Interviewer: A methionine sits in a loop right after a pair of arginines on this target, a universal stress protein. What sort of site surrounds it?

Designer: A greasy strand flanked by helices and loops, with arginines around the rim. The structures and binding effects I describe are computed, so treat them as plausible estimates rather than measurements.

Interviewer: The target sequence is: MYENVLVAVDGSEVSKRALSEAIRMAKLARAKLTAVYAIDQSAAFTYAGACDPHLLTDAARQVGRSLLDDAVAQMKALDVPGDSEIIETQGIAEDIANCIARCVERRGVDLVVMGTHGRRGVRRMVLGSVAERFVRLSPCPVLLVRESVANA

The starting minibinder, 63 residues long, is: MSEERYKKQREKAKEFLKLLKKEFDEDSDIFVVPKWDKLKGMSREELAEFIEKEHEKMLREID

The two are predicted to dock like this:
């Protein structure tokens, strides 16, 4: 069975669903869980024409810390052993998916949990750009959690 | 070699899905994607279709 699970969170409703499912799955499998929040350093410098890039990355770290503290609290409430980590891309060539893969290898992760979207009444998965790229390059299996959302 | 790893991961995924199905029946749309080098060559649409079809096959094999 899987023993060392990683879940990628970004604050979206999809990632909140993925986190909740990852915690339930880890408890059932008696696995430990690591929640990660990834910061793309290169995107911050590219986007920051009107702002200091370091202010943008500092803000991202604060958002990530808050999300990850909440994730760890949820793990503790359900007696799932785990921790969290903010991960950041290194160099201009590394993207979010590779950053996650580097973390997966470093920590010996054997399953990655990520969220994805779907459409009501159709069994069609809508892969986000990070999930699409990560599924192709992941060092281990990826578990995708589709949010079943009826459009209002 | 790549296919042997895929098949092994696929069997582990089926065991995990069987466990989850006993506990999380109603709203879980969960897809497990084993590592496979052939995924790199797929378009976004091919990848989504492959994942969904493989998931359907795995569920039928469990039942």
């Amino acid at each position: 069975m899987y023993e060392n699970v990683l879940v990628a969170v970004d604050g979206s409703e999809v990632s909140k669903r993925a986190l909740s499912e990852a915690i339930r799955m880890a408890k059932l499998a008696r696995a430990k869980l690591t929640a990660v929040y990834a910061i793309d350093q290169s995107a911050a410098f590219t986007y920051a024409g009107a702002c200091d890039p370091h202010l943008l990355t500092d803000a991202a770290r604060q958002v990530g810390r808050s999300l990850l503290d909440d994730a760890v609290a949820q793990m503790k409430a359900l007696d799932v052993p785990g921790d969290s980590e903010i991960i950041e891309t290194q160099g201009i060539a590394e993207d979010i998916a590779n950053c996650i893969a580097r973390c997966v290898e470093r920590r010996g992760v054997d399953l990655v949990v990520m969220g994805t979207h779907g459409r009501r009444g159709v069994r069609r998965m809508v892969l986000g750009s990070v999930a699409e790229r990560f599924v192709r390059l992941s060092p281990c299996p990826v578990l995708l959690v589709r949010e079943s959302v009826a459009n209002a | 070699m790549s296919e042997e790893r895929y098949k092994k991961q696929r069997e582990k995924a089926k065991e995990f899905l069987k466990l989850l199905k006993k506990e999380f029946d109603e709203d879980s749309d969960i897809f497990v994607v084993p590592k496979w080098d052939k995924l790199k060559g797929m378009s976004r649409e091919e990848l989504a279709e492959f994942i969904e079809k493989e998931h359907e096959k795995m569920l039928r094999e469990i039942d």

How do they meet?

Designer: The binder's strand pairs with the target's strand around V142 and L144. Its first helix covers target M1, Y2, M25 and L28, while its third reaches that loop methionine, M125. Each swap is made in the parent sequence, meaning the best design so far, and judged against it.

Interviewer: Does I51L improve binding, or is it a liability?

Designer: It's a predicted liability, so I51 stays. In the binder's third helix, isoleucine touches target M125 and L144, whereas leucine reaches only M125. Moving the side chain's branch point may spoil the fit, even though binder V33 and L39 pick up contacts.

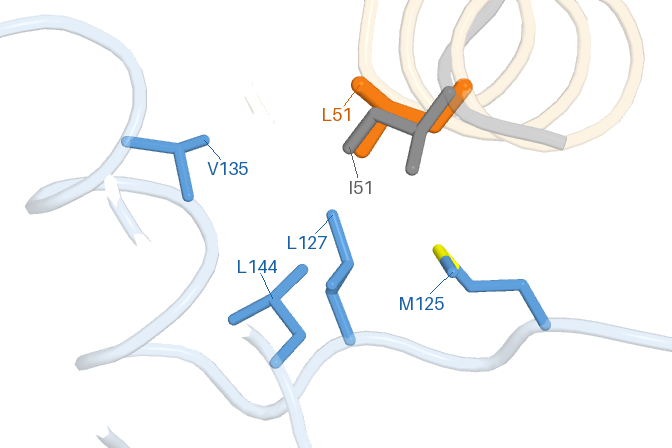
I51L near target M125, L127, V135 and L144, with the old side chain gray, the new one orange and target residues blue. Here and below, any dashes link polar atoms that lie close in one sampled model; only those that persist from model to model count as bonds in the text.

Interviewer: Does K12Q favour or disfavour binding?

Designer: It favours binding in the prediction and joins the parent sequence. Lysine in the first helix lies against target M1 and Y2; glutamine keeps only Y2. The contacts don't explain the gain, though a neutral side chain may sit more comfortably beside the target's amino terminus.

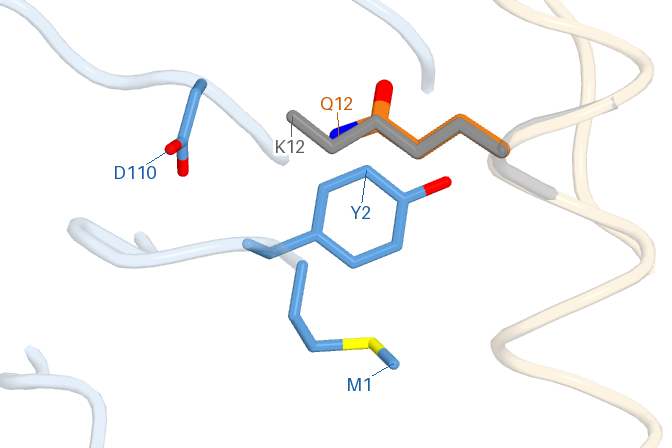
K12Q beside target M1, Y2 and D110.

Interviewer: Would D27V tighten or loosen the grip on the target?

Designer: It's expected to tighten it, so V27 is carried forward too. In the loop before the binder's strand, aspartate only grazes target R120, and valine has no lasting partner. Any benefit is presumably indirect, perhaps through the loop's shape.

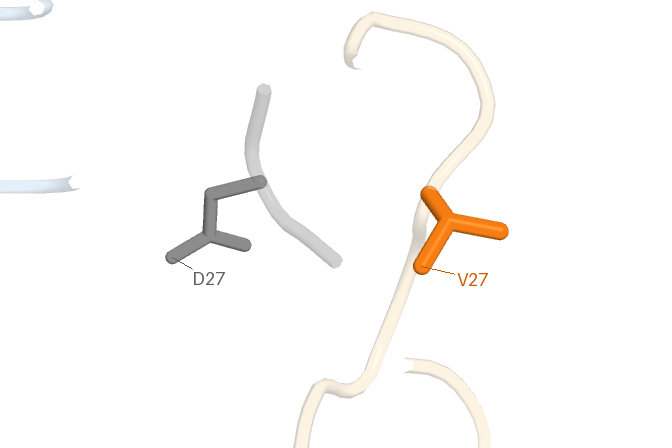
D27V with the old binder overlaid on the new pose, and no target residue near enough to draw.

Interviewer: Does L19I make the binder less effective?

Designer: No, it's predicted to be about equally effective, and L19 stays. This first-helix leucine touches target M1 and L28, while isoleucine keeps just M1. Binder I51 also loses target L144, which suggests that contact alone doesn't account for the I51L result.

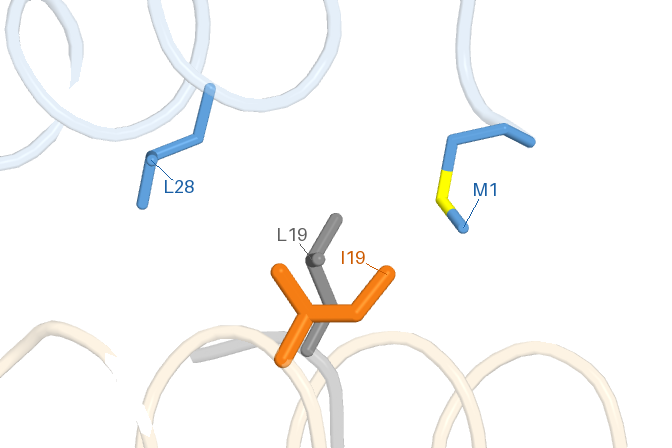
L19I alongside target M1 and L28.

Interviewer: Assess whether V33I damages binding.

Designer: It doesn't; modelled binding is stable, and the parent sequence keeps valine. Both residues make the strand's backbone hydrogen bond to target V142. The longer isoleucine adds contact with target V135 and L144, but binder I51 loses L144, so this may merely redistribute the packing.

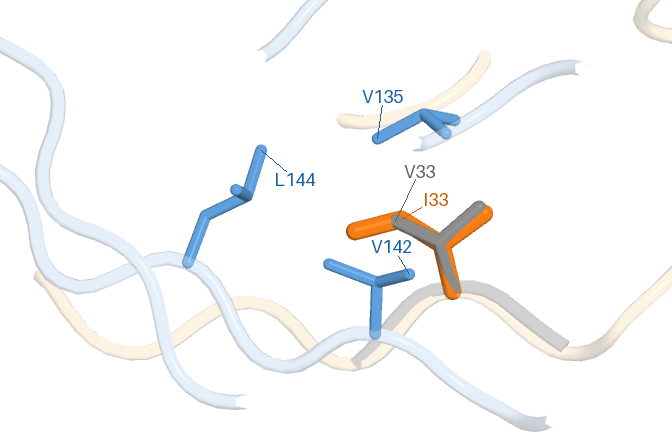
V33I among target V135, V142 and L144.

Interviewer: Is F31N an improvement or a liability?

Designer: A liability, by the prediction, and it's dropped. On the binder's strand, phenylalanine rests against target M125 and R146. Asparagine keeps M125 and the backbone bond to target L144 but loses R146, as does binder D29's packing. A broad ring probably covers methionine and arginine better than a small amide, and a new salt bridge from binder E52 to R146 doesn't make up the difference.

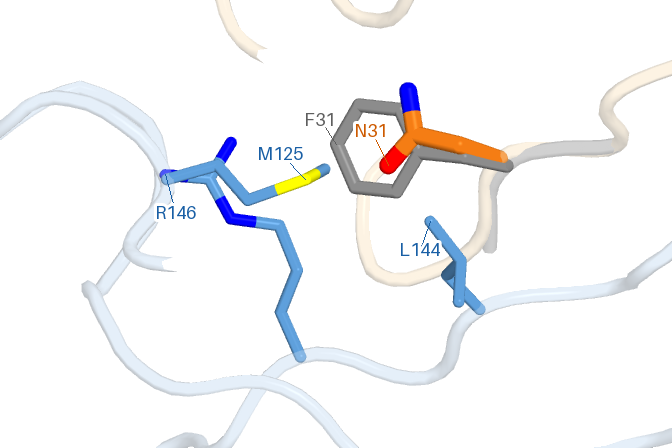
F31N with target M125, L144 and R146.

Interviewer: Comment on whether D29Y favours or disfavours binding.

Designer: It's predicted to do neither, so D29 remains. Just before the binder's strand, aspartate makes a salt bridge and a backbone bond with target R146. With tyrosine the pose shifts: Y29 meets target M125 and pairs with L144, while binder V27 takes over the backbone bond to R146. The strand seems to slide into a comparable pairing.

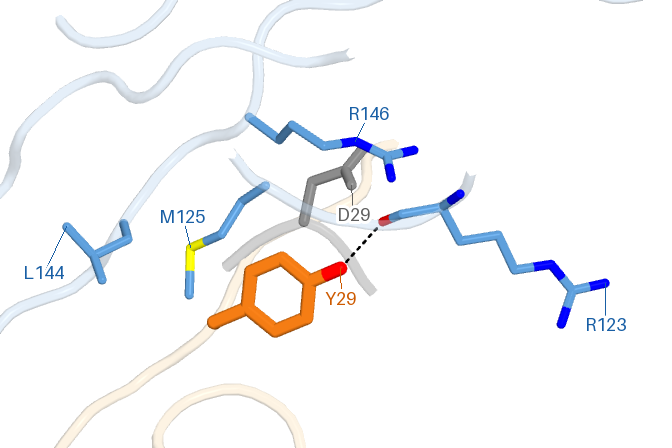
D29Y near target R123, M125, L144 and R146, with the old binder overlaid on the new pose.

Interviewer: Would F16L tighten the grip or loosen it?

Designer: Likely neither, on the modelling, and F16 is retained. From the first helix, its ring touches target M1, Y2, M25 and L143. Leucine gives up L143 but holds the rest, so a somewhat smaller hydrophobic residue appears sufficient.

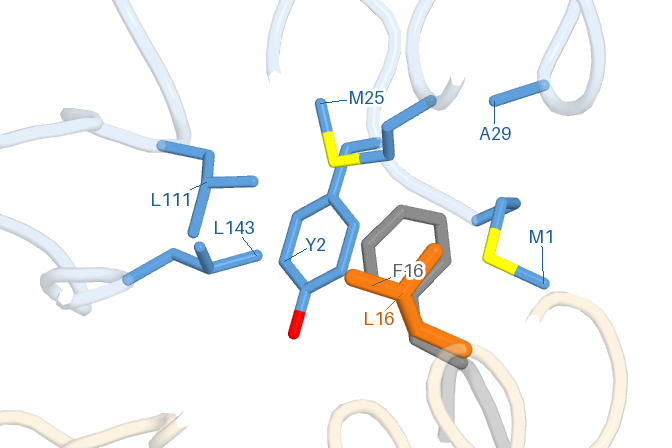
F16L amid target M1, Y2, M25, A29, L111 and L143.

Interviewer: Does E52D render the binder less effective?

Designer: No, about equally effective as computed, and the parent sequence is unchanged. Glutamate in the third helix touches target R124 and M125 and hydrogen-bonds to M125's backbone. The shorter aspartate reaches only R124, so that bond looks dispensable.

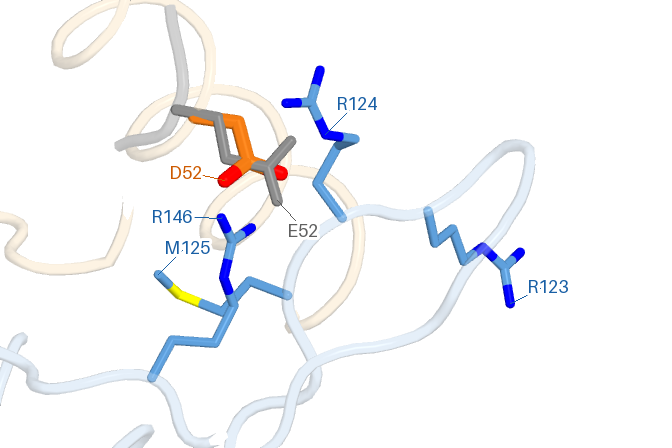
E52D facing target R123, R124, M125 and R146.

Interviewer: Does I30K damage binding?

Designer: It doesn't; predicted binding holds steady, though the swap isn't adopted. This strand isoleucine lies against target M25 and L143. Lysine keeps M25, loses L143 and forms a salt bridge with target E21, but it also approaches the positive R17, and binder D29 loses its bridge to R146. The gains and losses may cancel.

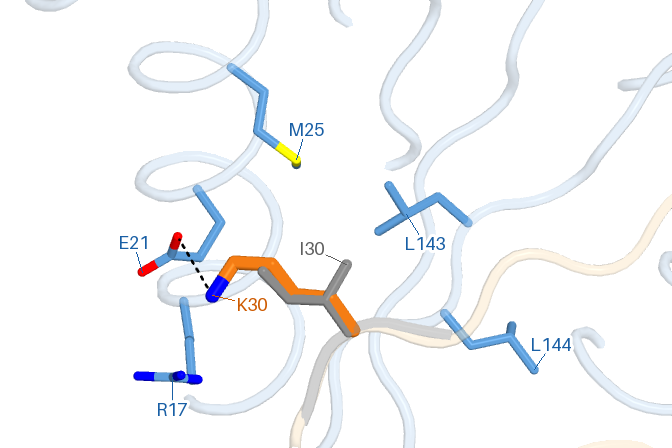
I30K near target R17, E21, M25, L143 and L144.

Interviewer: Does Q12R+K35H improve binding, or is it a liability?

Designer: The pair is a predicted liability, and both swaps are discarded. Arginine keeps glutamine's contact with target Y2, adding a hydrogen bond to M1's backbone and a salt bridge to D110. In the loop after the binder's strand, histidine keeps lysine's bond to the backbone of target S138 but loses P139. That loss could be responsible, or the return of positive charge at position 12; the pair can't tell us which.

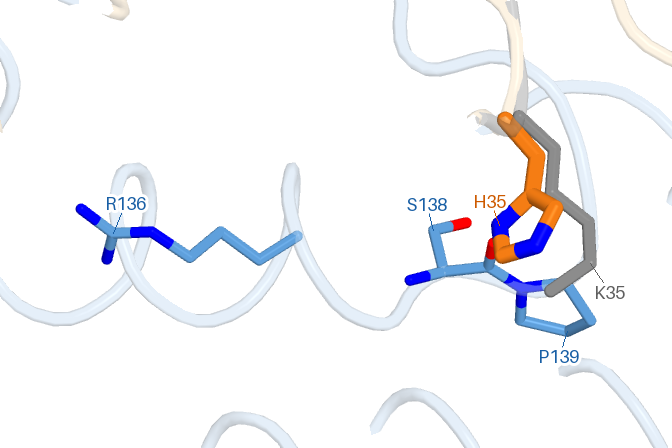
K35H beside target R136, S138 and P139.

Interviewer: Does D29R favour binding or disfavour it?

Designer: Neither, in the prediction, so aspartate stays. Reversing the charge removes the salt bridge to target R146 and puts like charge near R17. Yet arginine preserves the backbone bond and packing with R146, and hydrogen-bonds to target S148. Taken with D29Y, this suggests the position needs no acid.

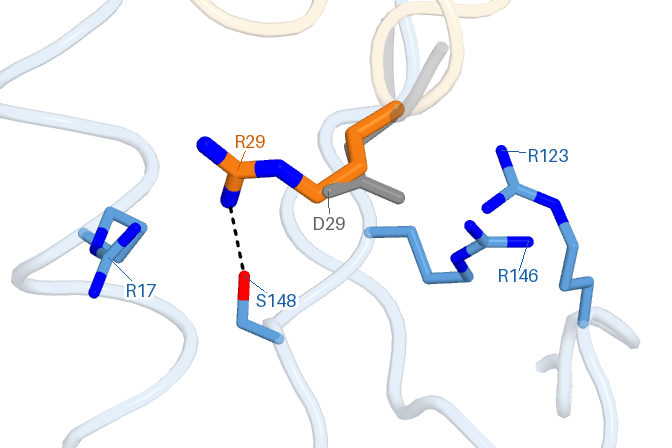
D29R among target R17, R123, R146 and S148.

Interviewer: Would F24L tighten or loosen the hold?

Designer: Neither is expected, and F24 stays. At the end of the first helix, phenylalanine touches target R24 and M25, while leucine touches L28 instead. Either seems to find a greasy surface on that target helix.

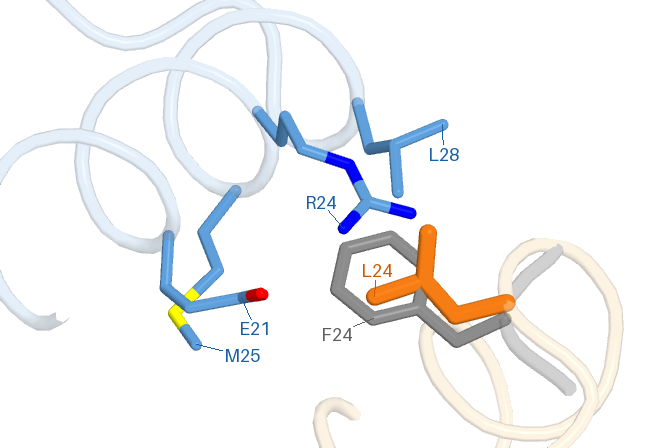
F24L with target E21, R24, M25 and L28.

Interviewer: Does F31Y+V32I make the binder less effective?

Designer: No, it's predicted to be more effective, and both strand swaps enter the parent sequence. Tyrosine keeps phenylalanine's contacts, adds side-chain packing against target L144 and hydrogen-bonds to R146. Isoleucine touches target L143, as valine does. Elsewhere, binder F16 gains target A29, while binder D29 loses its salt bridge to R146. A ring with a polar tip plausibly suits this mix of grease and arginine, but neither swap appears alone, so the credit belongs to the pair.

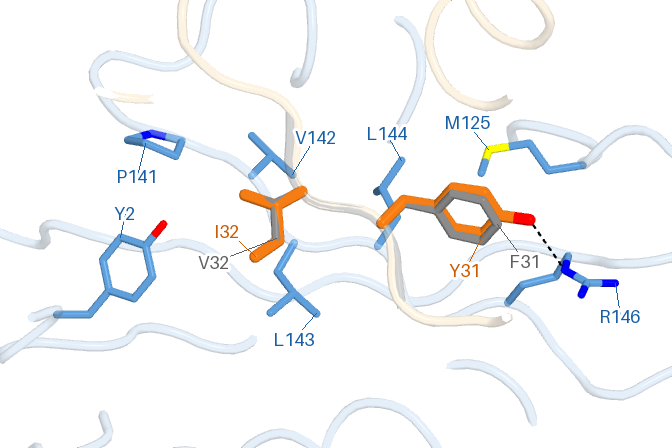
F31Y+V32I against target Y2, M125, P141, V142, L143, L144 and R146.

Interviewer: Assess whether V33N+A48L damages binding.

Designer: It does; predicted binding suffers badly, and the variant is dropped. Valine touches target V135 and pairs with V142. Asparagine loses both, bonding to the backbone of target R136 instead, and binder D29's backbone bond to R146 goes too. In the third helix, alanine only brushes target M125 and L127, while leucine presses against them and R124. A polar residue may disrupt the strand pairing, or the added bulk may prise the binder away; either or both could be responsible.

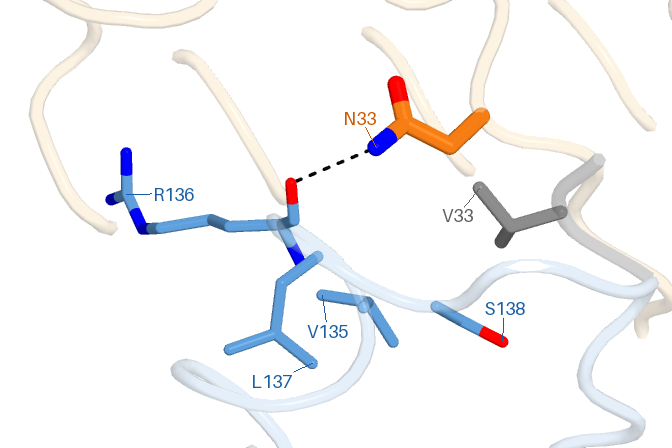
V33N near target V135, R136, L137 and S138, with the old binder overlaid on the new pose.

Interviewer: Is L39K+L47A an improvement or a liability?

Designer: A large liability, as modelled, so both leucines stay. In the second helix, L39's backbone bonds to target R136, while lysine has no consistent contact. In the third, L47 nestles among target L127, E132, V135 and R136, while alanine scarcely reaches L127. Emptying that pocket is a plausible cause, but a positive charge near R136 could also contribute.

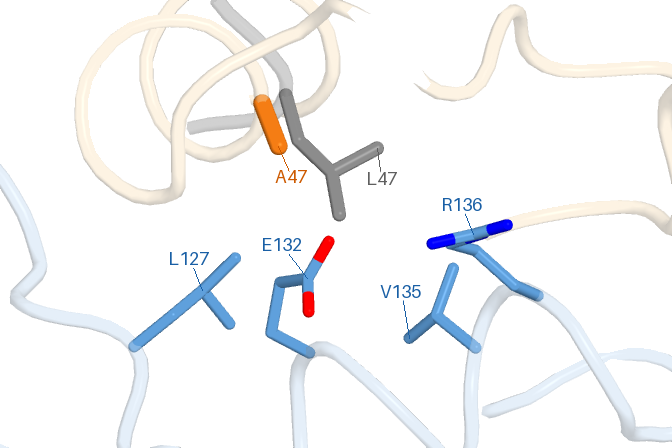
L47A with target L127, E132, V135 and R136.

Interviewer: Which design comes out best overall?

Designer: The one carrying K12Q+D27V+F31Y+V32I. It's predicted to bind far better than the start, with a confidently modelled interface.

Its sequence is: MSEERYKKQREQAKEFLKLLKKEFDEVSDIYIVPKWDKLKGMSREELAEFIEKEHEKMLREID

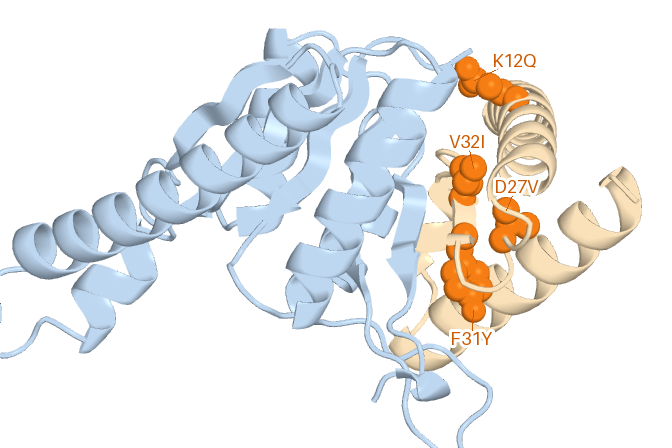
The whole final complex, with the target pale blue, the binder pale orange and side chains that differ from the start shown as orange spheres.

Interviewer: What does this target want from a binder?

Designer: The predictions favour a strand whose backbone pairs with target V142, L144 and R146. On that binder strand, they favour an aromatic at 31 against target M125 and R146, best seen as tyrosine alongside I32, and valine or isoleucine at 33.

On one flank, binder positions 16, 19 and 24 cover the target's patch around M1, Y2, M25 and L28, and they accept some change in hydrophobic shape. On the other, the preferred design keeps L47 in the pocket by target L127 and V135, and isoleucine rather than leucine at 51. Glutamine beats lysine at binder 12, and valine beats aspartate at 27, for reasons the contacts leave open.

Avoid a small polar residue at 31. Be wary of a polar 33 with a bulkier 48, a charged 39 with a truncated 47, and R12 with H35, although each is seen only as a pair. New salt bridges at the rim bring no clear predicted gain, so the strand pairing and the hydrophobic packing around it appear to matter more.